Interviewer: The target is a lipocalin-like domain-containing protein from Flavobacterium: MKKVLGLSLALAFFASCSDDDGPVDMGKLTRKWYQVSTEANGETEPYDENEVCGKDYIEFISGGTFKSVDVYDCDGTMPLMDTSTDTYTTSGHTITVGSGSNTGSVTVEKLNSNELKISYQDDWDGDGDEEKVIETYTSTP

The starting antibody Fv, numbered sequentially along each chain, is: VH: QVQLQQSGDDLVKPGASVKLSCKASGYTITSYRMDWIKQRPGQGLEWIGRISPRTEKTYYNEIFKGKATLTVDISSSTAYIQLSSLSSEDSAVYFCARIRRRSGSLVYWGQGTSVTVSS VL: DIQMTQSPASLSASVGETVTITCRTSGDIRFELAWYQQKQGKSPQLLVYNAKNLKDGVPSRFSGSGSVTQYTLKISSLQPEDFGNYYCQHAKIQRSTFGGGTKVEIK

In silico complex, binder last:
């Protein structure tokens, strides 16, 4: 179950066959993350259609709060935001968002102070077969 | 204030083509993708396709390939759908709607344009 | 493509009743689901996104739930303005699919 995808709403895809993803420092997770791209099936979809007044982001907060922020409009230079919150836990390189029976998990493929890559399985192209989907985030706005 | 203003209703002949417009105001058109949705009288919503104004990349429901062509003119902040080889099945209300980036949901909708195909 | 099966196709209810509309999907859509209300002659209006998140301004008597292949819109204490058509949508950034709709009529 991949609740993070439903809550954070992935622009979905990038196929990766590589085992050479960089190191994972889970101590760097707690910050704002701005989506850069989604990869599946050898295709990359950039996340570059943000509002002019501010970018969408997710945030992992110490104590187990997960935020997803959608900038849906501008009031002049002020971003208007829809914010949803949930809880998260980590175990090894797995992030689980949600509680009870409504949880979703992703695998952390890369994590440092500048970059977060997460992966999950999804039938991204609708053909009935699940593919590995990779979402890439930057900590720089 | 975000608004999607669609062109006026059309009465067209079978076999002709029609081009409908959707003018966006109150936001920068390149910040969001635009959907087109068909609704025949008394029937449900049918997704036609999506266009990214920034890249002009298009995504179509397979059943509308060859029927619908989505375009955009960034300088006029206007999205277009062209429907070709019109027949009675094309008589419908056509909506444009702005996609919400993180959810894929459609928050802002145009008022709809009614196309009637008759001889 | 994901098939969206919405049920019931229509229902009749009185003001004050609670109604439930279901959207079943042919595959796991991972909460990528939205709900819309459409009044006759009007454009659809978003009620719920990400399966359970209520759009700002939508009354709290509306709620979304579900997971994997079965999603539900619940309308508690039905009001006169709630009669109309309801649609679910598999909401992805590259493509979309709508359910067949549910007409909610006054009994």
């Amino acid at each position: 179950m991949k609740k993070v995808l439903g809550l954070s709403l992935a622009l979905a895809f990038f196929a990766s066959c590589s085992d050479d993803d960089g190191p994972v420092d889970m101590g760097k997770l707690t910050r704002k993350w701005y989506q850069v791209s989604t990869e599946a099936n050898g295709e990359t979809e950039p996340y570059d259609e943000n509002e002019v007044c501010g970018k969408d982001y997710i945030e992992f907060i110490s104590g187990g709060t997960f935020k997803s922020v959608d900038v849906y409009d501008c009031d002049g230079t002020m971003p208007l935001m829809d914010t949803s919150t949930d809880t998260y836990t980590t175990s090894g390189h797995t992030i689980t968002v949600g509680s009870g029976s409504n949880t979703g998990s992703v695998t952390v493929e890369k994590l440092n102070s500048n970059e977060l890559k997460i992966s999950y399985q999804d039938d991204w192209d609708g053909d009935g077969d699940e593919e590995k989907v990779i979402e890439t985030y930057t900590s720089t706005p | 204030q975000v608004q999607l203003q669609q062109s006026g209703d059309d009465l067209v002949k079978p076999g002709a083509s029609v081009k409908l417009s959707c003018k966006a105001s109150g936001y920068t058109i390149t910040s969001y993708r635009m959907d087109w949705i068909k609704q025949r009288p008394g029937q449900g919503l049918e997704w036609i396709g999506r266009i990214s104004p920034r890249t002009e990349k298009t995504y179509y429901n397979e059943i509308f390939k060859g029927k619908a062509t989505l375009t955009v003119d960034i300088s006029s902040s206007t999205a277009y759908i062209q429907l070709s080889s019109l027949s009675s099945e094309d008589s419908a209300v056509y909506f444009c709607a702005r996609i919400r980036r993180r959810s894929g949901s459609l928050v802002y909708w145009g008022q709809g344009t009614s196309v009637t195909v008759s001889s | 493509d994901i098939q969206m099966t919405q049920s019931p196709a229509s229902l009749s209810a009185s003001v004050g009743e609670t109604v439930t509309i279901t959207c079943r999907t042919s595959g796991d859509i991972r909460f990528e689901l939205a709900w819309y209300q459409q009044k006759q002659g009007k454009s659809p209006q978003l009620l719920v996104y990400n399966a359970k998140n209520l759009k700002d301004g939508v009354p709290s008597r509306f709620s979304g739930s579900g997971s994997v292949t079965q999603y539900t819109l619940k309308i508690s204490s039905l009001q006169p303005e709630d009669f109309g058509n309801y649609y679910c949508q598999h909401a992805k950034i590259q493509r979309s699919t709508f359910g067949g709709g549910t007409k909610v009529e006054i009994k």

Designer: All structures and binding outcomes here come from computational prediction, not measurement.

Interviewer: How do you rate VH K57Y as a change to binding?

Designer: Harmful, by the prediction. K57, in CDR-H2, forms a salt bridge with the target's E45, whereas tyrosine finds no stable partner. The binder shifts, and VH T28 leaves the target's V52. This acidic spot probably favors a positive charge.

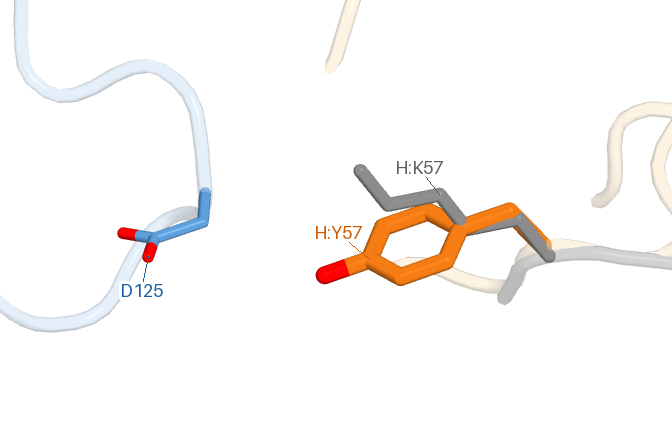
VH K57Y near the target's D125, with the old binder laid onto the new pose, the old side chain in gray, the new in orange and target residues in blue. In every panel, a dashed line is a polar contact in that particular model; the description keeps to bonds found in a majority of the models.

Interviewer: Is VH R102K bad news for binding?

Designer: It is predicted to be neither good nor bad. This CDR-H3 arginine hydrogen-bonds to the target's Y47 and rests against D56 and D70. Lysine keeps D56 and touches G6, so the other contacts appear dispensable. Arginine stays.

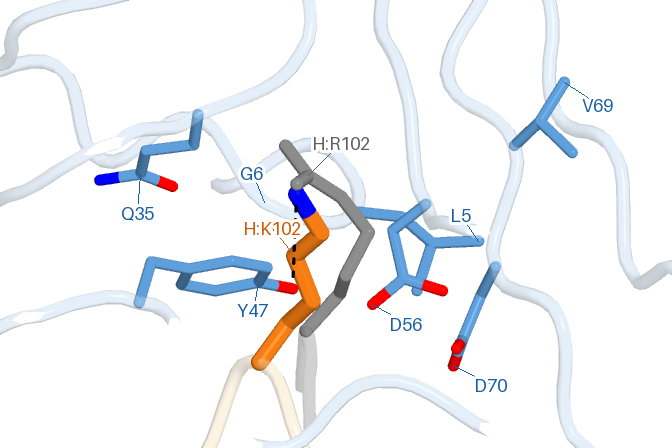
VH R102K with the target's G6, Y47, D56 and D70.

Interviewer: Is the VH R54D mutant a stronger binder than the best design so far?

Designer: Yes, it is predicted to be stronger, and we carry it forward. The local chemistry doesn't explain that: CDR-H2 trades a salt bridge with the target's D48 for a like charge beside it. But the pose shifts, letting VH R33 pair with D48, VH T30 hydrogen-bond to E49 and VH R101 lie against Y47. That arrangement may outweigh the repulsion and some lost packing.

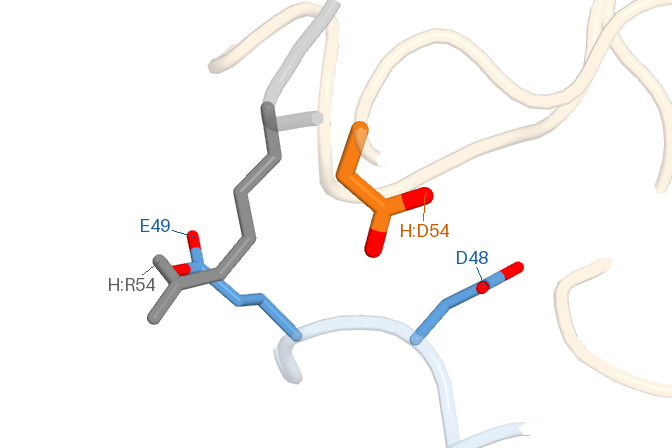
VH R54D with the target's D48 and E49.

Interviewer: Does VL R30Y tend to improve or spoil binding?

Designer: In the model it seems to do neither. The CDR-L1 arginine forms salt bridges with the target's D122 and E130, while tyrosine leans on K2 instead. Those bridges may add little, or the new packing may compensate. We retain arginine.

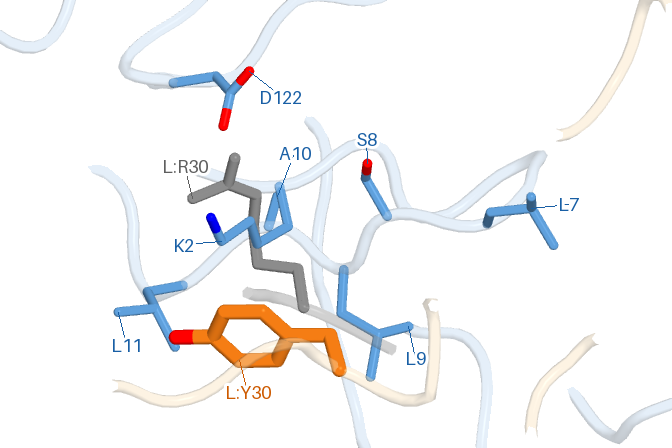
VL R30Y with the target's K2, L9 and D122.

Interviewer: VH V107L: keep or toss?

Designer: Keep; predicted binding improves. Valine at this CDR-H3 position makes no lasting contact, but the longer leucine reaches the target's Y72. Nonpolar packing against that ring plausibly explains the gain, even though VH R100, R101 and R102 each give up some packing.

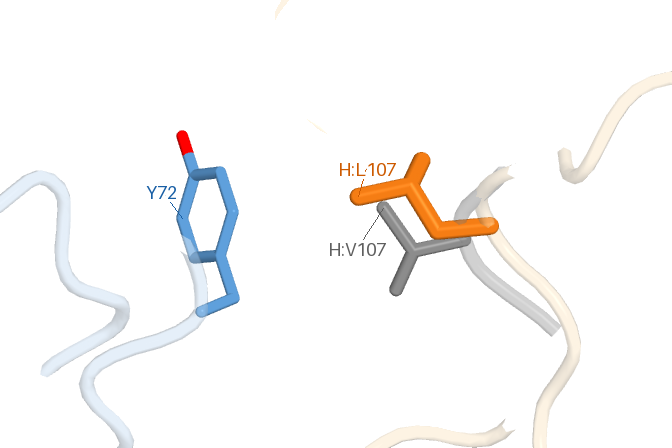
VH V107L with the target's Y72.

Interviewer: How does VH D54N/R102P compare in affinity with the best design so far?

Designer: Its predicted affinity falls far short. Beforehand, D54 sits near the target's D48, and R102 contacts L5, Y47, D56 and D70. The model cannot place the mutant reliably, so its contacts are unknown. Proline might distort CDR-H3, but neither change appears alone, so I cannot assign blame.

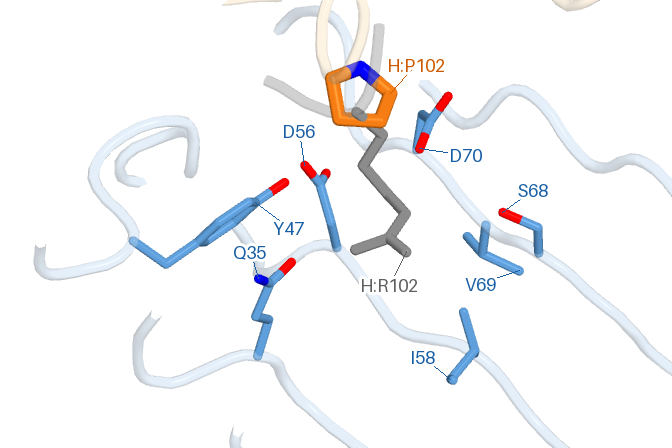
VH R102P with the target's Y47, D56 and D70.

Interviewer: How do you rate VH L107V/VL K52F?

Designer: Harmful, according to the model. Returning to valine removes the packing on the target's Y72. In CDR-L2, K52 only grazes the target's N102, and phenylalanine settles against K3. The earlier advantage of leucine suggests that the reversal contributes, while the effect of K52F remains unclear.

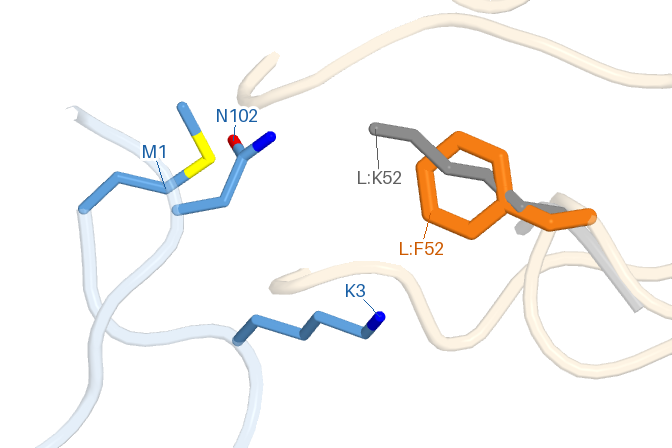
VL K52F with the target's M1, K3 and N102.

Interviewer: Is VH R101K bad news for binding?

Designer: Yes, very bad news in the prediction. This CDR-H3 arginine packs along the target's Y47, D48 and N50, hydrogen-bonds to the backbone of E49 and V71, and forms a salt bridge with D56. Lysine pairs with D48 and bonds to the P46 backbone instead, while VH R33 loses D48 and VH T30 loses E49. Charge alone seems insufficient: arginine's broad, flat tip can donate hydrogen bonds in a geometry lysine cannot copy.

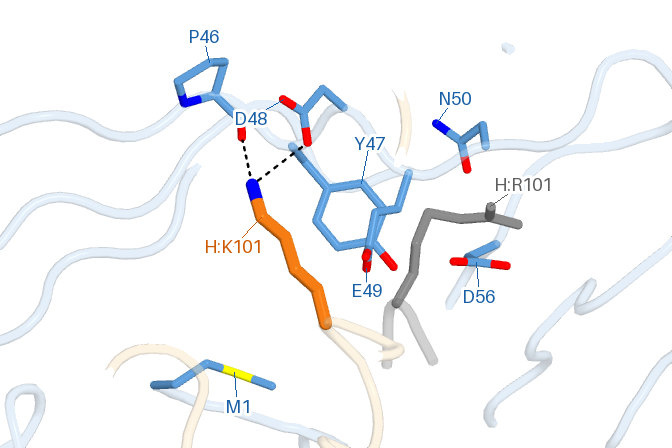
VH R101K with the target's P46, Y47, D48, E49, N50 and D56.

Interviewer: Now that VH L107 is in place, does VL R30Y give a stronger binder?

Designer: No, the two are predicted to be equivalent. Here arginine bonds to the target's L9 and Q121 backbone as well as pairing with D122 and E130. Tyrosine again exchanges those contacts for K2, and VL S67 gains a hydrogen bond to N102. The position looks tolerant, and arginine stays.

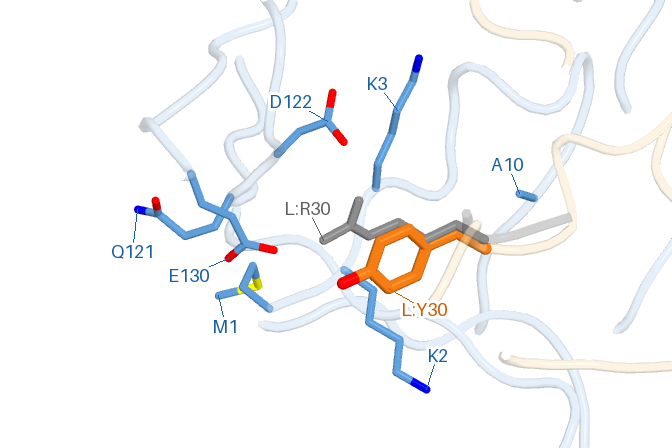
VL R30Y with the target's K2, Q121, D122 and E130.

Interviewer: Does VH R100P/VL R30Y tend to improve or spoil binding?

Designer: It spoils predicted binding severely. R100, in CDR-H3, forms salt bridges with the target's D70 and D82, and VL R30 with D122 and E130. The mutant has no trustworthy modelled position. Since R30Y alone is neutral, R100P is the likely cause: proline removes the charge and constrains the loop's backbone.

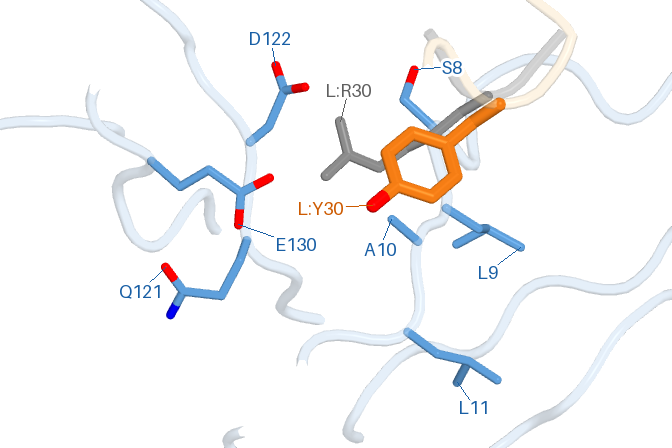
VL R30Y, with the mutant laid onto the earlier design's pose, near the target's L9, Q121, D122 and E130.

Interviewer: VH R102S: keep or toss?

Designer: Either, as predicted binding is about the same; we stay with arginine. Serine gives up the target's L5, Y47 and D56 but hydrogen-bonds to D70 through both its side chain and its backbone. VH R101 also gains packing on E49. Taken with the lysine result, this suggests position 102 needs neither length nor charge.

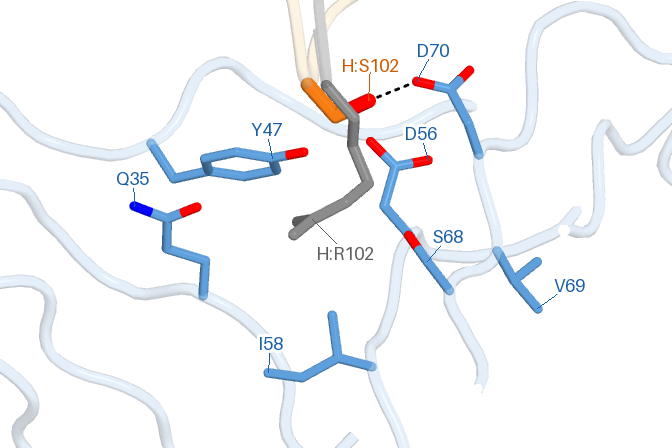
VH R102S with the target's Y47, D56 and D70.

Interviewer: How does VH T55S compare with the best design so far?

Designer: It matches it closely in predicted affinity. This CDR-H2 threonine just brushes the target's P46, and serine, a methyl group smaller, holds no contact. There is apparently little to lose here. Threonine remains.

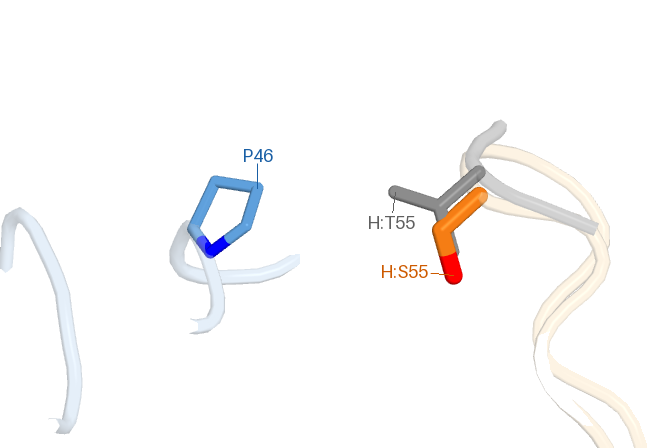
VH T55S with the target's P46.

Interviewer: How do you rate VH R101G?

Designer: Very harmful, the model says. Without a side chain, the network reaching the target's Y47, D48, N50, D56 and V71 disappears, leaving a faint touch on E49. The binder moves, and new contacts from VH R33 to E49 and VH S52 to D48 don't make up for it. With lysine also faring badly, R101 looks like an anchor.

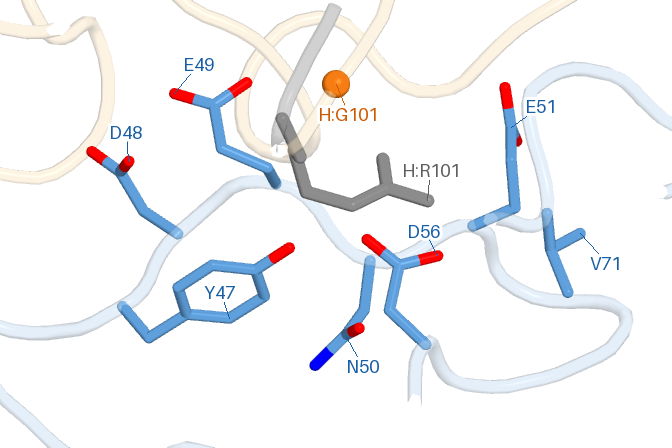
VH R101G with the target's Y47, D48, E49, N50, D56 and V71.

Interviewer: Is VH Y32F/R100F bad news for binding?

Designer: Yes, binding is expected to weaken. In CDR-H1, phenylalanine keeps Y32's packing on the target's E51 and Y72, but lacks the hydroxyl for hydrogen bonds to E51 and the Y72 backbone. F100 lies against Y72 and D82 but cannot form salt bridges with D70 and D82. The pose shifts, and VH R101 leaves Y47 and D48 for D70. Both changes remove polar contacts, and either could be responsible.

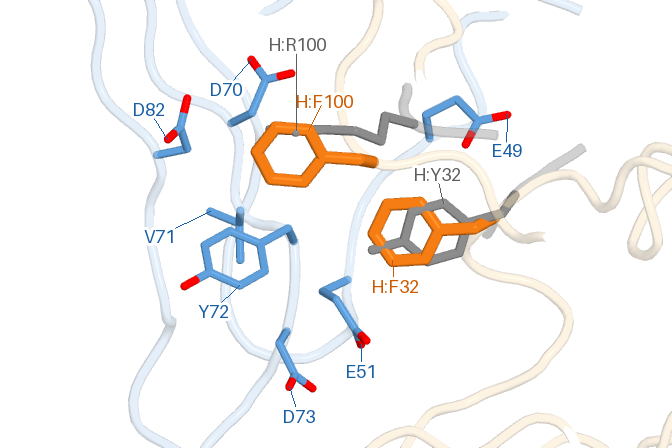
VH Y32F/R100F with the target's E51, D70, Y72 and D82.

Interviewer: Is VH R33Y/VL K55R a stronger binder than the best design so far?

Designer: No, it is predicted to be much weaker. R33, in CDR-H1, pairs with the target's E45 and D48, while tyrosine engages nothing consistently. In CDR-L2, R55 preserves the lysine's salt bridge with D82 and packing on Y72, though not the hydrogen bond to Y72. The binder repositions, and VH K57 loses E43 and E45. The contacts make me suspect R33Y, but this pair cannot establish that.

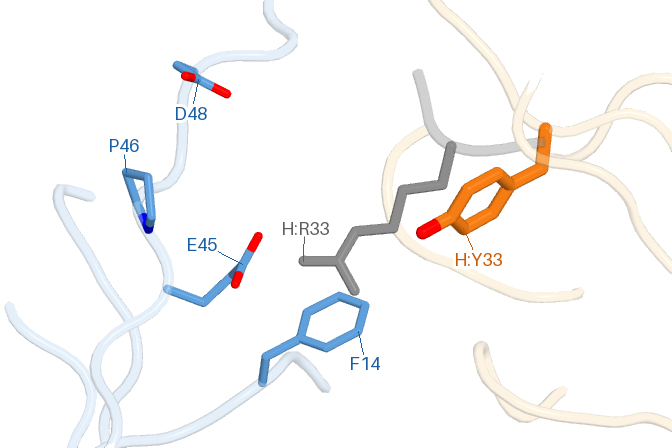
VH R33Y with the target's E45, P46 and D48.

Interviewer: Does VH S103D/VL Q94R tend to improve or spoil binding?

Designer: It improves predicted binding, and we keep both changes. In CDR-L3, R94 retains glutamine's packing on the target's W124 and adds salt bridges with E43, E45 and D125. Position 103, in CDR-H3, has no stable target contact as either serine or aspartate, although neighboring R102 gains hydrogen bonds to the target's Y57 and V69 backbone. Arginine suits that acidic cluster, but D103 could help by shaping its loop, so the credit belongs to the pair.

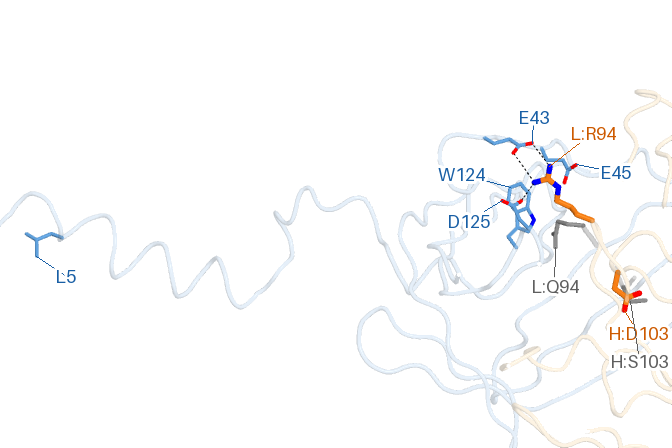
VL Q94R/VH S103D with the target's E43, E45, W124 and D125.

Interviewer: Which design is best overall?

Designer: The one carrying VH R54D/S103D/V107L and VL Q94R. It is predicted to bind far better than the start, with a confidently modelled interface.

Its sequence is: VH: QVQLQQSGDDLVKPGASVKLSCKASGYTITSYRMDWIKQRPGQGLEWIGRISPDTEKTYYNEIFKGKATLTVDISSSTAYIQLSSLSSEDSAVYFCARIRRRDGSLLYWGQGTSVTVSS VL: DIQMTQSPASLSASVGETVTITCRTSGDIRFELAWYQQKQGKSPQLLVYNAKNLKDGVPSRFSGSGSVTQYTLKISSLQPEDFGNYYCQHAKIRRSTFGGGTKVEIK

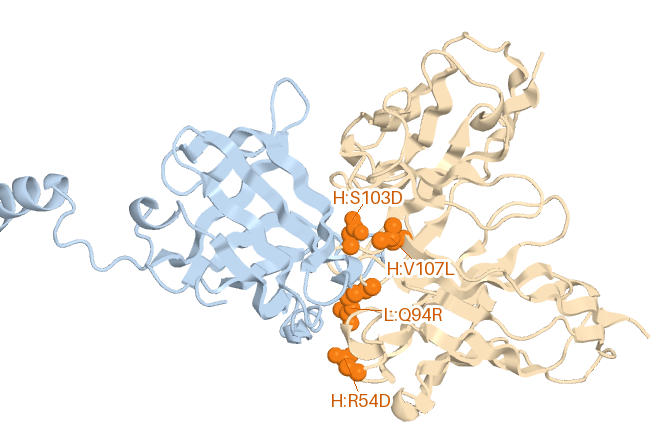
The whole final complex, with the target in pale blue, the binder in pale orange and the side chains that differ from the start as orange spheres.

Interviewer: What does this target want from a binder?

Designer: The predictions favor well-placed positive charges against its acidic surface. The clearest case is arginine at VH 101, spanning the target's Y47 to N50 loop, D56 and the V71 backbone. They also favor lysine at VH 57, near E43 and E45, and arginine at VH 100, facing D70 and D82. Paired changes give less direct support for arginine at VH 33, beside E45 and D48, and at VL 94, beside E43, E45 and D125.

Around the target's Y72, they favor leucine at VH 107 for its nonpolar reach and, tentatively, tyrosine at VH 32 for its hydroxyl. VH 55, VH 102 and VL 30 tolerate the single changes tried.

They argue against replacing VH R101, even with lysine, against trading the VH salt bridges at 33, 57 or 100 for aromatic rings, and probably against proline at VH 100 or 102. More positive charge is not always preferred, though: at VH 54, aspartate is predicted to beat arginine, perhaps because it leaves the target's D48 to VH R33.